Q: The target is the FAD assembly factor SdhE from Gammaproteobacteria.

Target sequence: MSDITQYNRLFWHSRRGMLELDLLLLPFLEEVYRDLPAEDQKRYEQLLTCEDTDMFEWFMQRSQPKDPELRRIVELIIKHAGPV

Starting minibinder: SRYEELKRRSEETVESQGRFNAEFAEKVKAGEGSGGVSAREMKWFLLQNLLFFIYQLILARKMAAAAAAEQ

Predicted starting complex, target first:
């Protein structure tokens, strides 16, 4: 599968149908994902399988994922989007 | 129960967002006359409140579904 086709699939999968998650996930995909080590890229793909309500809580920093793999990728996304 | 779990998650998030908003208000107050809060801080504040608002709508729908399933 070509890199362009994979990116397009990740882009549409990253679209949650909810604008607010798109404001976090899409800038990260466009600006950071391609430069990540393969292990972090796999973590991002794992994140996309999670429930929206869980991701909302994590991005609001109300809780953290129990899975260390998810914790790492959530931290990277917050670092990219966060205040400083 | 599923309903009570969702309600607890909603209530805890209301409390944490309230603290977050109060802390942001103190930052704005402290920054008056010294440039205020940064654009990134303002974007983050607005995003956090947007996430919070939509989260509560999603939980309200899930709570209604859980209540119906438990009848």
């Amino acid at each position: 599968m070509s890199d362009i086709t994979q990116y397009n699939r990740l882009f549409w999968h990253s679209r949650r149908g909810m604008l607010e998650l798109d404001l976090l996930l899409l800038p990260f995909l466009e600006e950071v994902y391609r430069d990540l080590p393969a292990e972090d890229q796999k973590r991002y793909e794992q994140l996309l399988t999670c429930e929206d309500t869980d991701m909302f809580e994590w991005f609001m920093q109300r809780s953290q994922p129990k899975d260390p793999e998810l914790r790492r990728i959530v931290e990277l996304i917050i670092k990219h989007a966060g205040p400083v | 129960s599923r309903y009570e779990e969702l309600k607890r998650r909603s209530e805890e998030t209301v409390e944490s967002q309230g603290r977050f908003n109060a802390e942001f208000a103190e930052k704005v107050k402290a920054g008056e006359g010294s440039g205020g809060v940064s654009a990134r801080e303002m974007k983050w504040f607005l995003l956090q409140n947007l996430l919070f608002f939509i989260y509560q709508l999603i939980l309200a729908r899930k709570m209604a579904a859980a209540a119906a399933a438990e009848q």

All structures and binding outcomes here are computed predictions, not measurements.

What does R9K do to the starting binder?

A: It is predicted to bind about equally well. Arg9, on the binder's first helix, forms salt bridges with the target's Asp54 and Glu57. Lysine keeps only the Glu57 bridge, and binder Arg40 loses a hydrogen bond to the backbone of target Pro83. Retaining the positive charge may be enough here. The starting binder remains the template, the best design so far, on which mutations are made.

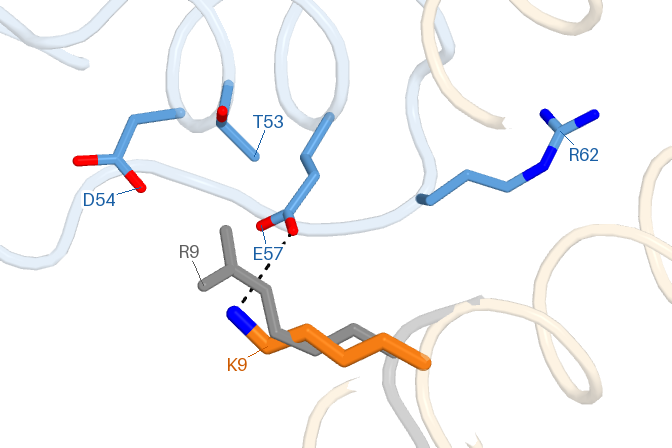
R9K beside target Asp54 and Glu57, with the old side chain gray, the new one orange and target residues blue. In every panel, a dashed line is a polar contact in that particular model; a bond that most other predictions lack is treated as absent in the text.

Q: What about R9K together with L47Y?

A: This is a far poorer predicted binder, with no reliable placement on the target. Leu47, on the binder's second helix, normally rests against the target's Leu23 and Leu24. Since R9K alone changes little, tyrosine is the likely cause, perhaps too large and polar for that leucine patch.

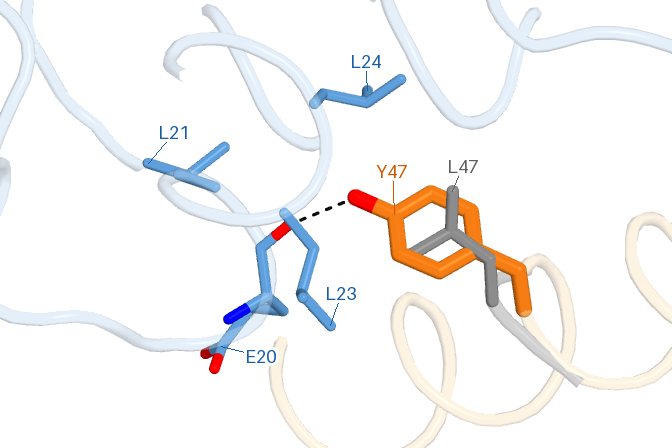
L47Y with target Glu20, Leu21, Leu23 and Leu24.

Q: How do R9H, Q48Y and Y55H fare?

A: The design is predicted to bind far worse. In the template, Gln48 hydrogen-bonds to the backbone of target Phe59, while Tyr55 lies against target Thr53, Phe56, Glu57 and Met60 and hydrogen-bonds to Glu57. These contacts and Arg9's salt bridges are all at risk, but the complex is too uncertain to show which matter.

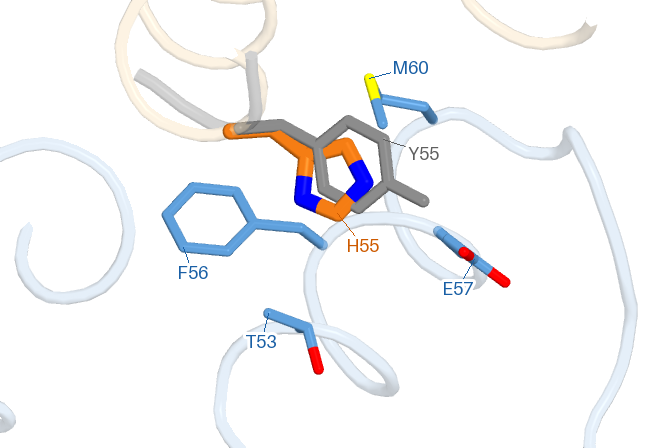
Y55H overlaid on the template's pose, near target Thr53, Phe56, Glu57 and Met60.

Q: And R40Q with F52R?

A: Predicted binding is far worse, and no dependable arrangement emerges. The binder's Arg40 normally leans on target Pro83 and hydrogen-bonds to the backbone of His80, Gly82 and Pro83. Glutamine is shorter and offers fewer donors. Binder Phe52 only grazes target Met60, though a charge there could also hurt.

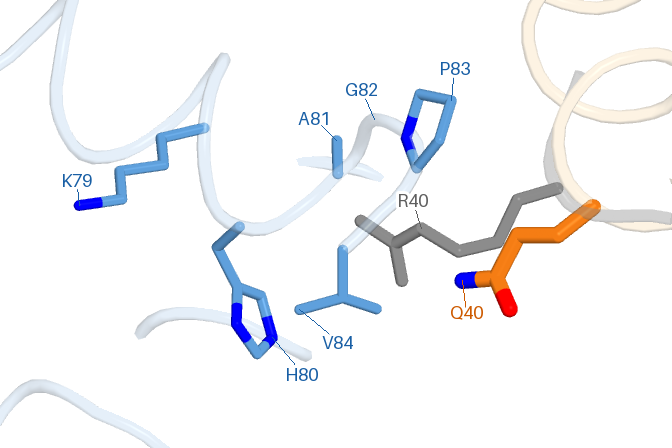
R40Q beside the target stretch from Lys79 to Val84.

Q: What comes of T13W and Y55K?

A: They make a much poorer predicted binder, whose position is unresolved. The template's Thr13 touches target Met60 and hydrogen-bonds to target Arg62. Tryptophan may crowd that spot, while lysine at binder position 55 removes the ring covering target Phe56 and Met60. Either could be responsible.

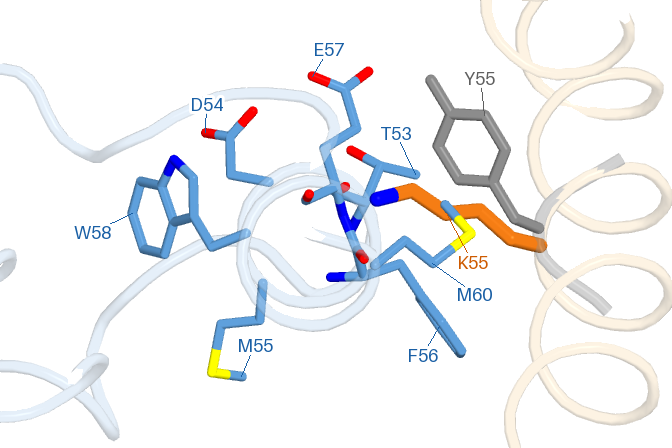
Y55K placed on the template's pose, with target residues including Phe56, Glu57 and Met60.

Q: What about S16E, F52L and K62T?

A: This design is also predicted to bind far worse. The original contacts are modest: binder Ser16 and Phe52 brush the target's Arg62 and Met60, respectively, and binder Lys62 rests on target Thr53. With no trustworthy new complex, they do not explain so large a loss.

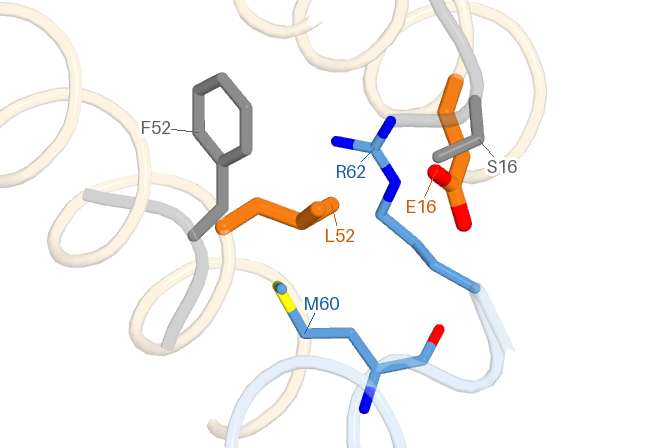
S16E and F52L near target Met60 and Arg62.

Q: How does the binder respond to Q48R and I58Q?

A: It becomes a far poorer predicted binder and has no clear placement. Its Ile58 normally sits against the target's Met18, Thr53 and Phe56, a largely nonpolar surface that glutamine may suit badly. Arginine could also disrupt the bond from binder position 48 to the target backbone.

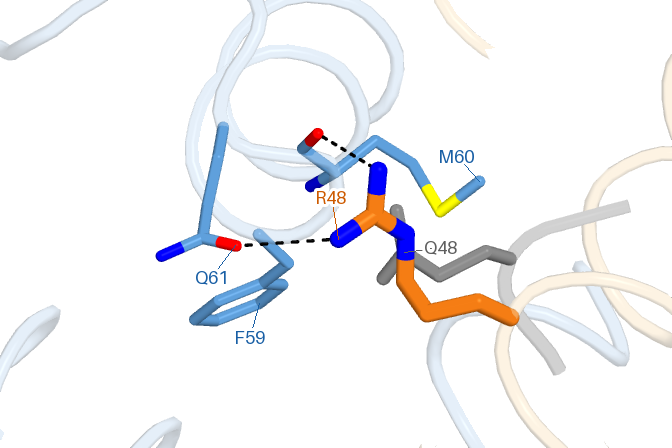
Q48R beside target Phe59, Met60 and Gln61.

Q: What happens with R9Y, E12Q and R40N?

A: Binding is predicted to be far worse. The mutations remove the charges behind binder Arg9's salt bridges and binder Glu12's bridge to target Arg62, and shorten the side chain reaching the target's tail. Lost polar anchoring is plausible, though the new contacts cannot be read reliably.

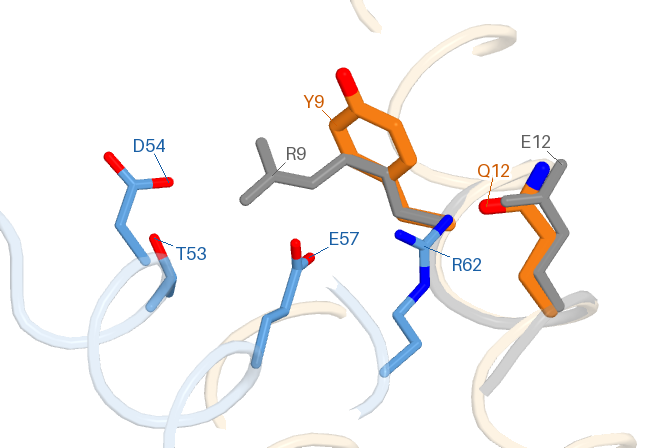
R9Y and E12Q overlaid on the template's pose, near target Asp54, Glu57 and Arg62.

Q: And K62L by itself?

A: It gives a far poorer predicted binder, without a credible docked position. Binder Lys62 simply lies against target Thr53, so its contacts do not account for the size of the effect.

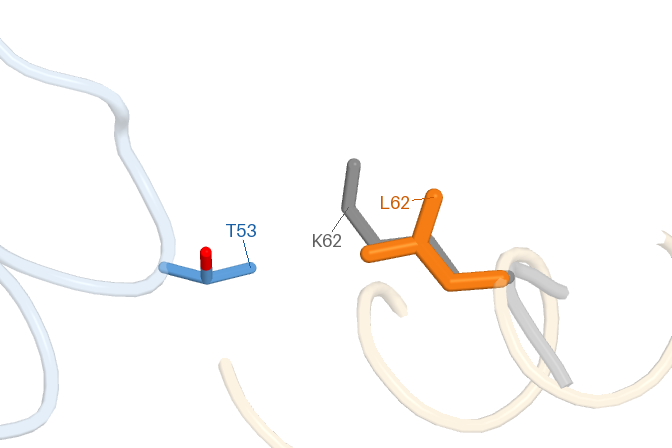
K62L placed on the template's pose beside target Thr53.

Q: What do W44S and L47A do?

A: The pair is predicted to bind far worse. The template's Trp44 spreads over the target's Ile78, Ala81, Gly82 and Pro83, and its Leu47 covers target Leu23 and Leu24. Shrinking both probably strips away too much nonpolar contact, and no convincing complex remains.

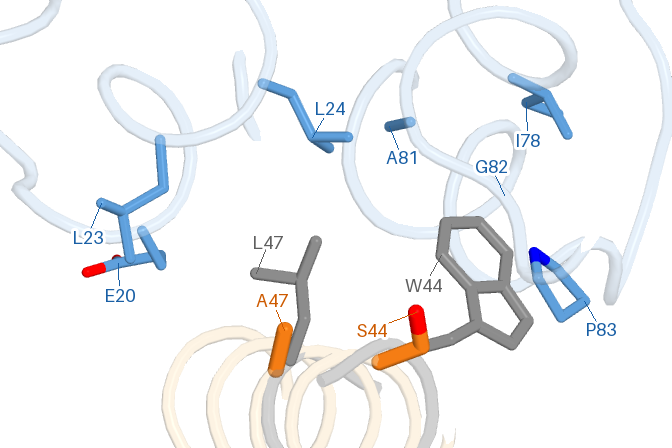
W44S and L47A on the template's pose, with target residues including Leu23, Leu24, Ile78 and Pro83.

Q: What does I54S do?

A: This design is a better predicted binder. Ile54, on the binder's second helix, lies against the target's Glu20 and Phe56. Serine still touches both and adds a hydrogen bond to Glu20, suggesting that this carboxylate prefers a polar partner to a purely hydrocarbon neighbor. The I54S design becomes the template.

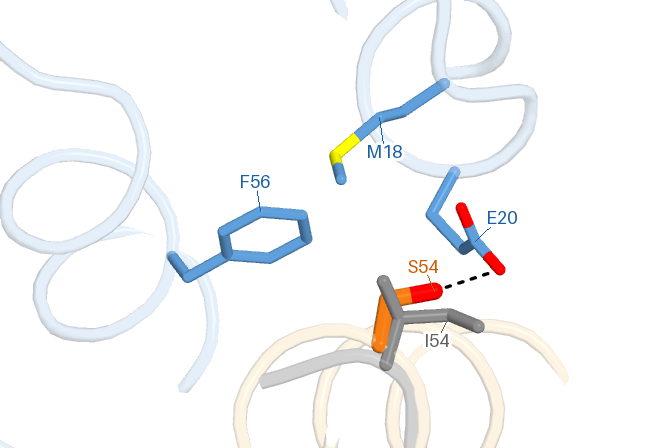
I54S with target Met18, Glu20 and Phe56.

Q: How about Q48M and L50R?

A: Predicted binding is essentially unchanged. Binder Leu50 only skims the target's Glu20 and Leu23, whereas arginine forms a salt bridge with Glu20. Meanwhile, binder Met48 gives up the hydrogen bond to the backbone of target Phe59 and merely brushes Phe59 and Met60. A gain and a loss may cancel, or both may be minor. Neither mutation is kept.

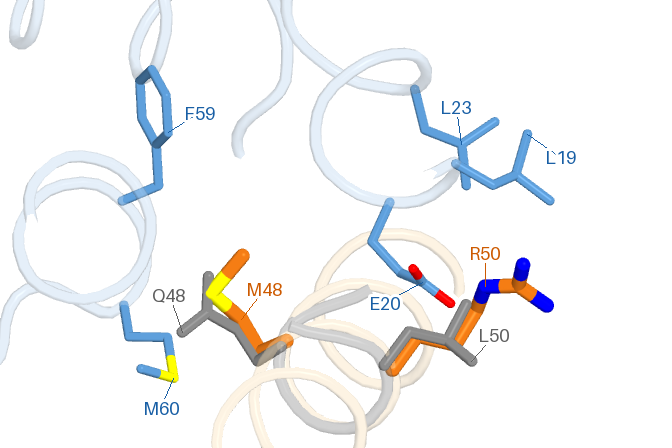
L50R and Q48M near target Glu20, Leu23, Phe59 and Met60.

Q: What follows from K43R, L50A and L57R?

A: The design is predicted to bind better. Binder Lys43 has no lasting target contact, but arginine hydrogen-bonds to the backbone of target Ala81. Binder Ala50 settles against target Glu20, which leucine only grazed. Position 57 of the binder makes no steady contact before or after. The mutations' shares cannot be separated, and all three enter the template.

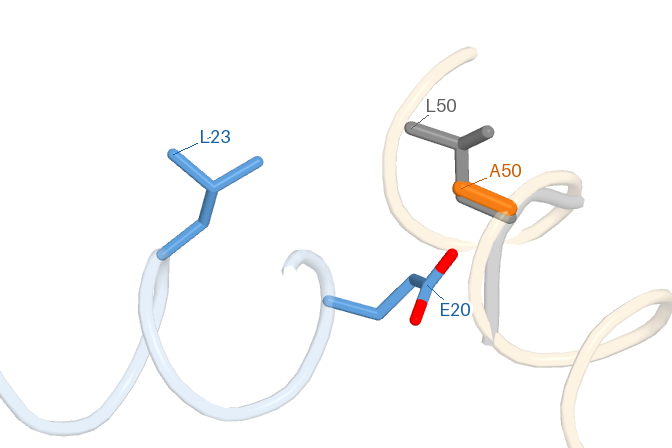
L50A beside target Glu20 and Leu23.

Q: And E41M, R43A and Y55F?

A: This is about as good a predicted binder as the template, which stays in place. Binder Met41 touches target Pro83 as glutamate did. Ala43 loses the bond to target Ala81, and binder Arg40 loses one to the backbone of target Val84. Binder Phe55 cannot hydrogen-bond to target Glu57, but still covers Phe56, Glu57 and Met60 and also meets Thr53. The ring may therefore matter more than the hydroxyl.

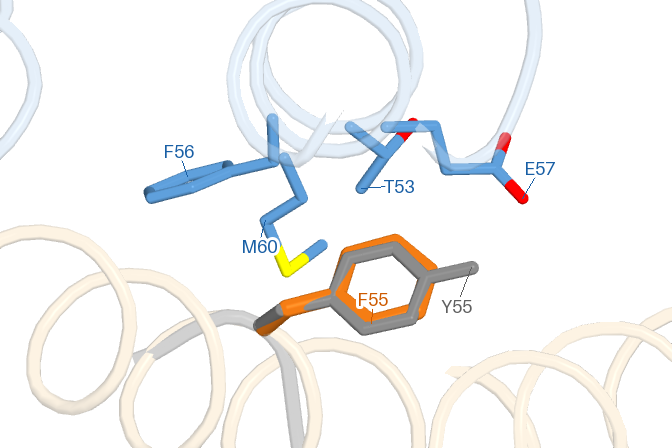
Y55F with target Thr53, Phe56, Glu57 and Met60.

Q: What is the effect of R40Q with L47V?

A: It is predicted to bind worse. The template's Arg40 rests on target Pro83 and bonds to the backbone of His80, Gly82 and Val84, while glutamine keeps only the Gly82 bond. Binder Val47 reaches target Leu24 but no longer Leu23. Both shorter side chains seem to lack reach, and a new bond from binder Arg43 to the backbone of target Leu23 does not compensate.

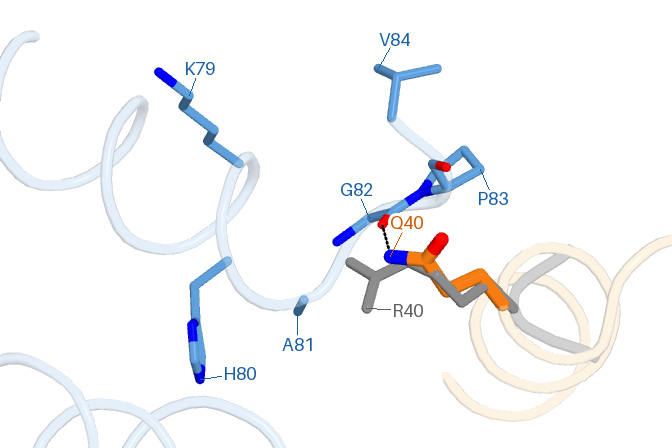
R40Q with target residues including His80, Gly82, Pro83 and Val84.

Q: What about A39P and S54R?

A: Together they give a better predicted binder. Where binder Ser54 hydrogen-bonds to target Glu20, arginine forms a salt bridge and lies along Met18, Glu20 and Phe56. Its charged tip and long stem plausibly suit an acid bordered by nonpolar residues. Elsewhere, binder Ser16 gains a hydrogen bond to target Arg62, and binder Ala50 loses touch with Glu20. Neither alanine nor proline at binder position 39 contacts the target steadily, but an indirect contribution is possible. Both mutations join the template.

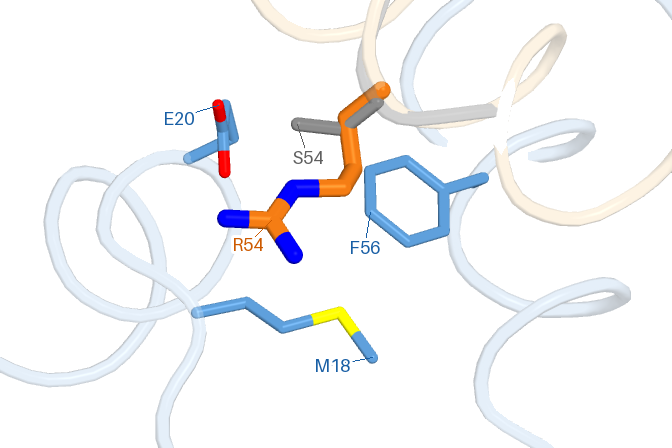
S54R beside target Met18, Glu20 and Phe56.

Q: How do R9H, R40N and I58F turn out?

A: Predicted binding is far worse, leaving the placement in doubt. Histidine probably weakens binder position 9's pairing with target Asp54 and Glu57, asparagine may fall short of the target's tail, and phenylalanine may crowd target Met18, Thr53 and Phe56. No single cause stands out.

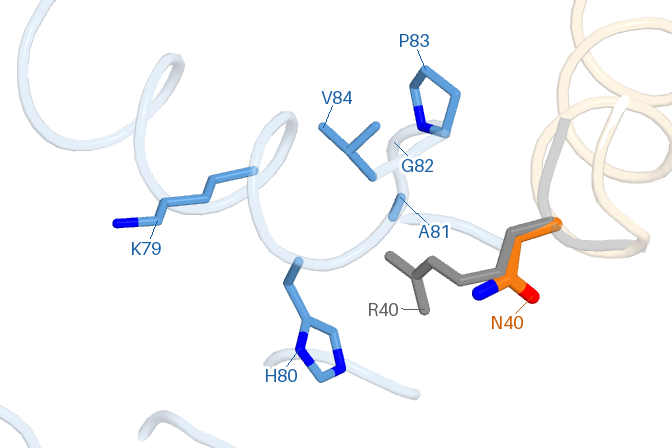
R40N overlaid on the template's pose, beside target Lys79 through Val84.

Q: And S16D, Q48F and I58V?

A: The result is a far poorer predicted binder. Binder Asp16 turns a hydrogen bond with target Arg62 into a salt bridge, and binder Glu12 and Thr13 also engage that arginine as Gln17 lets go. However, binder Phe48 trades the bond to target Phe59 for contact with Met60, and Val58 loses target Phe56 and scarcely reaches Met18 and Thr53. The binder's Arg9 also loses target Asp54, and its Trp44 loses target Ile78. Extra contacts around Arg62 apparently cannot offset these losses.

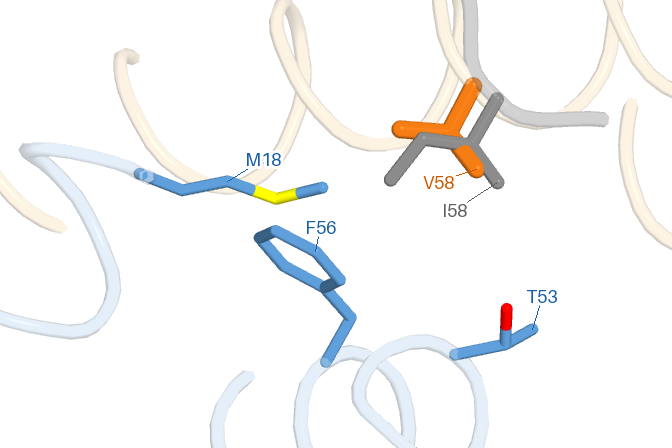
I58V with target Met18, Thr53 and Phe56.

Q: What do F20Y, L51K and Y55Q do?

A: That design is predicted to bind far worse, with no reliable complex. The template's Leu51 nestles among the target's Glu20, Leu24, Phe56, Phe59 and Met60. Burying lysine in this mostly nonpolar site is probably costly, as may be losing binder Tyr55's ring. Binder Phe20 only brushes target Arg62, but its mutation cannot be ruled out.

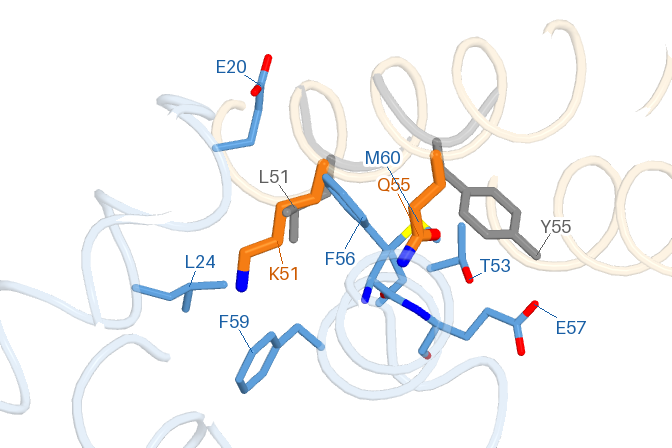
L51K and Y55Q on the template's pose, with target residues including Leu24, Phe56, Phe59 and Met60.

Q: Which design is best overall?

A: The one carrying A39P, K43R, L50A, I54R and L57R, which is predicted to bind far better than the start.

Its sequence: SRYEELKRRSEETVESQGRFNAEFAEKVKAGEGSGGVSPREMRWFLLQNALFFRYQRILARKMAAAAAAEQ

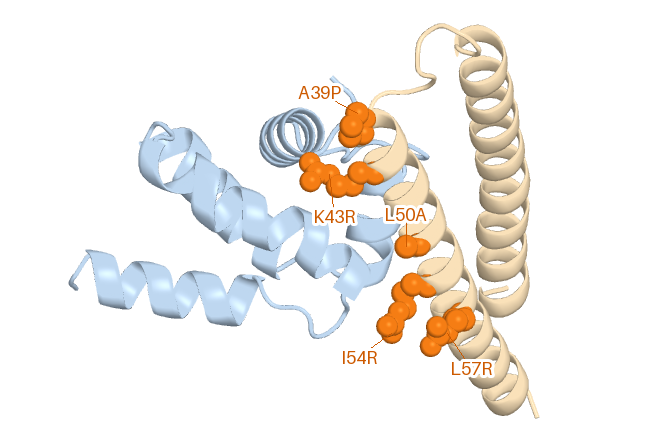
The final complex, with the target pale blue, the binder pale orange and side chains that differ from the start as orange spheres.

Q: What does this target want from a binder?

A: The predictions favor a nonpolar face on the binder's second helix: Trp44 against target Ile78 and Pro83, Leu47 against target Leu23 and Leu24, and Leu51, an aromatic ring at 55 and Ile58 around target Phe56. Binder position 54 does better with a polar partner for target Glu20, such as serine or, in the best design, arginine.

Around that face, they favor a positive residue at binder position 9 for target Asp54 and Glu57, the long Arg40 for the backbone of the target's tail, and polar first-helix residues facing target Arg62. Binder Lys62 is worth keeping, although the reason is unclear.

They disfavor tyrosine at binder position 47 and leucine at 62. Less certainly, because these mutations come in combinations, they argue against shortening Arg40, shrinking the nonpolar face or making its core polar, and putting an aromatic residue or arginine at 48.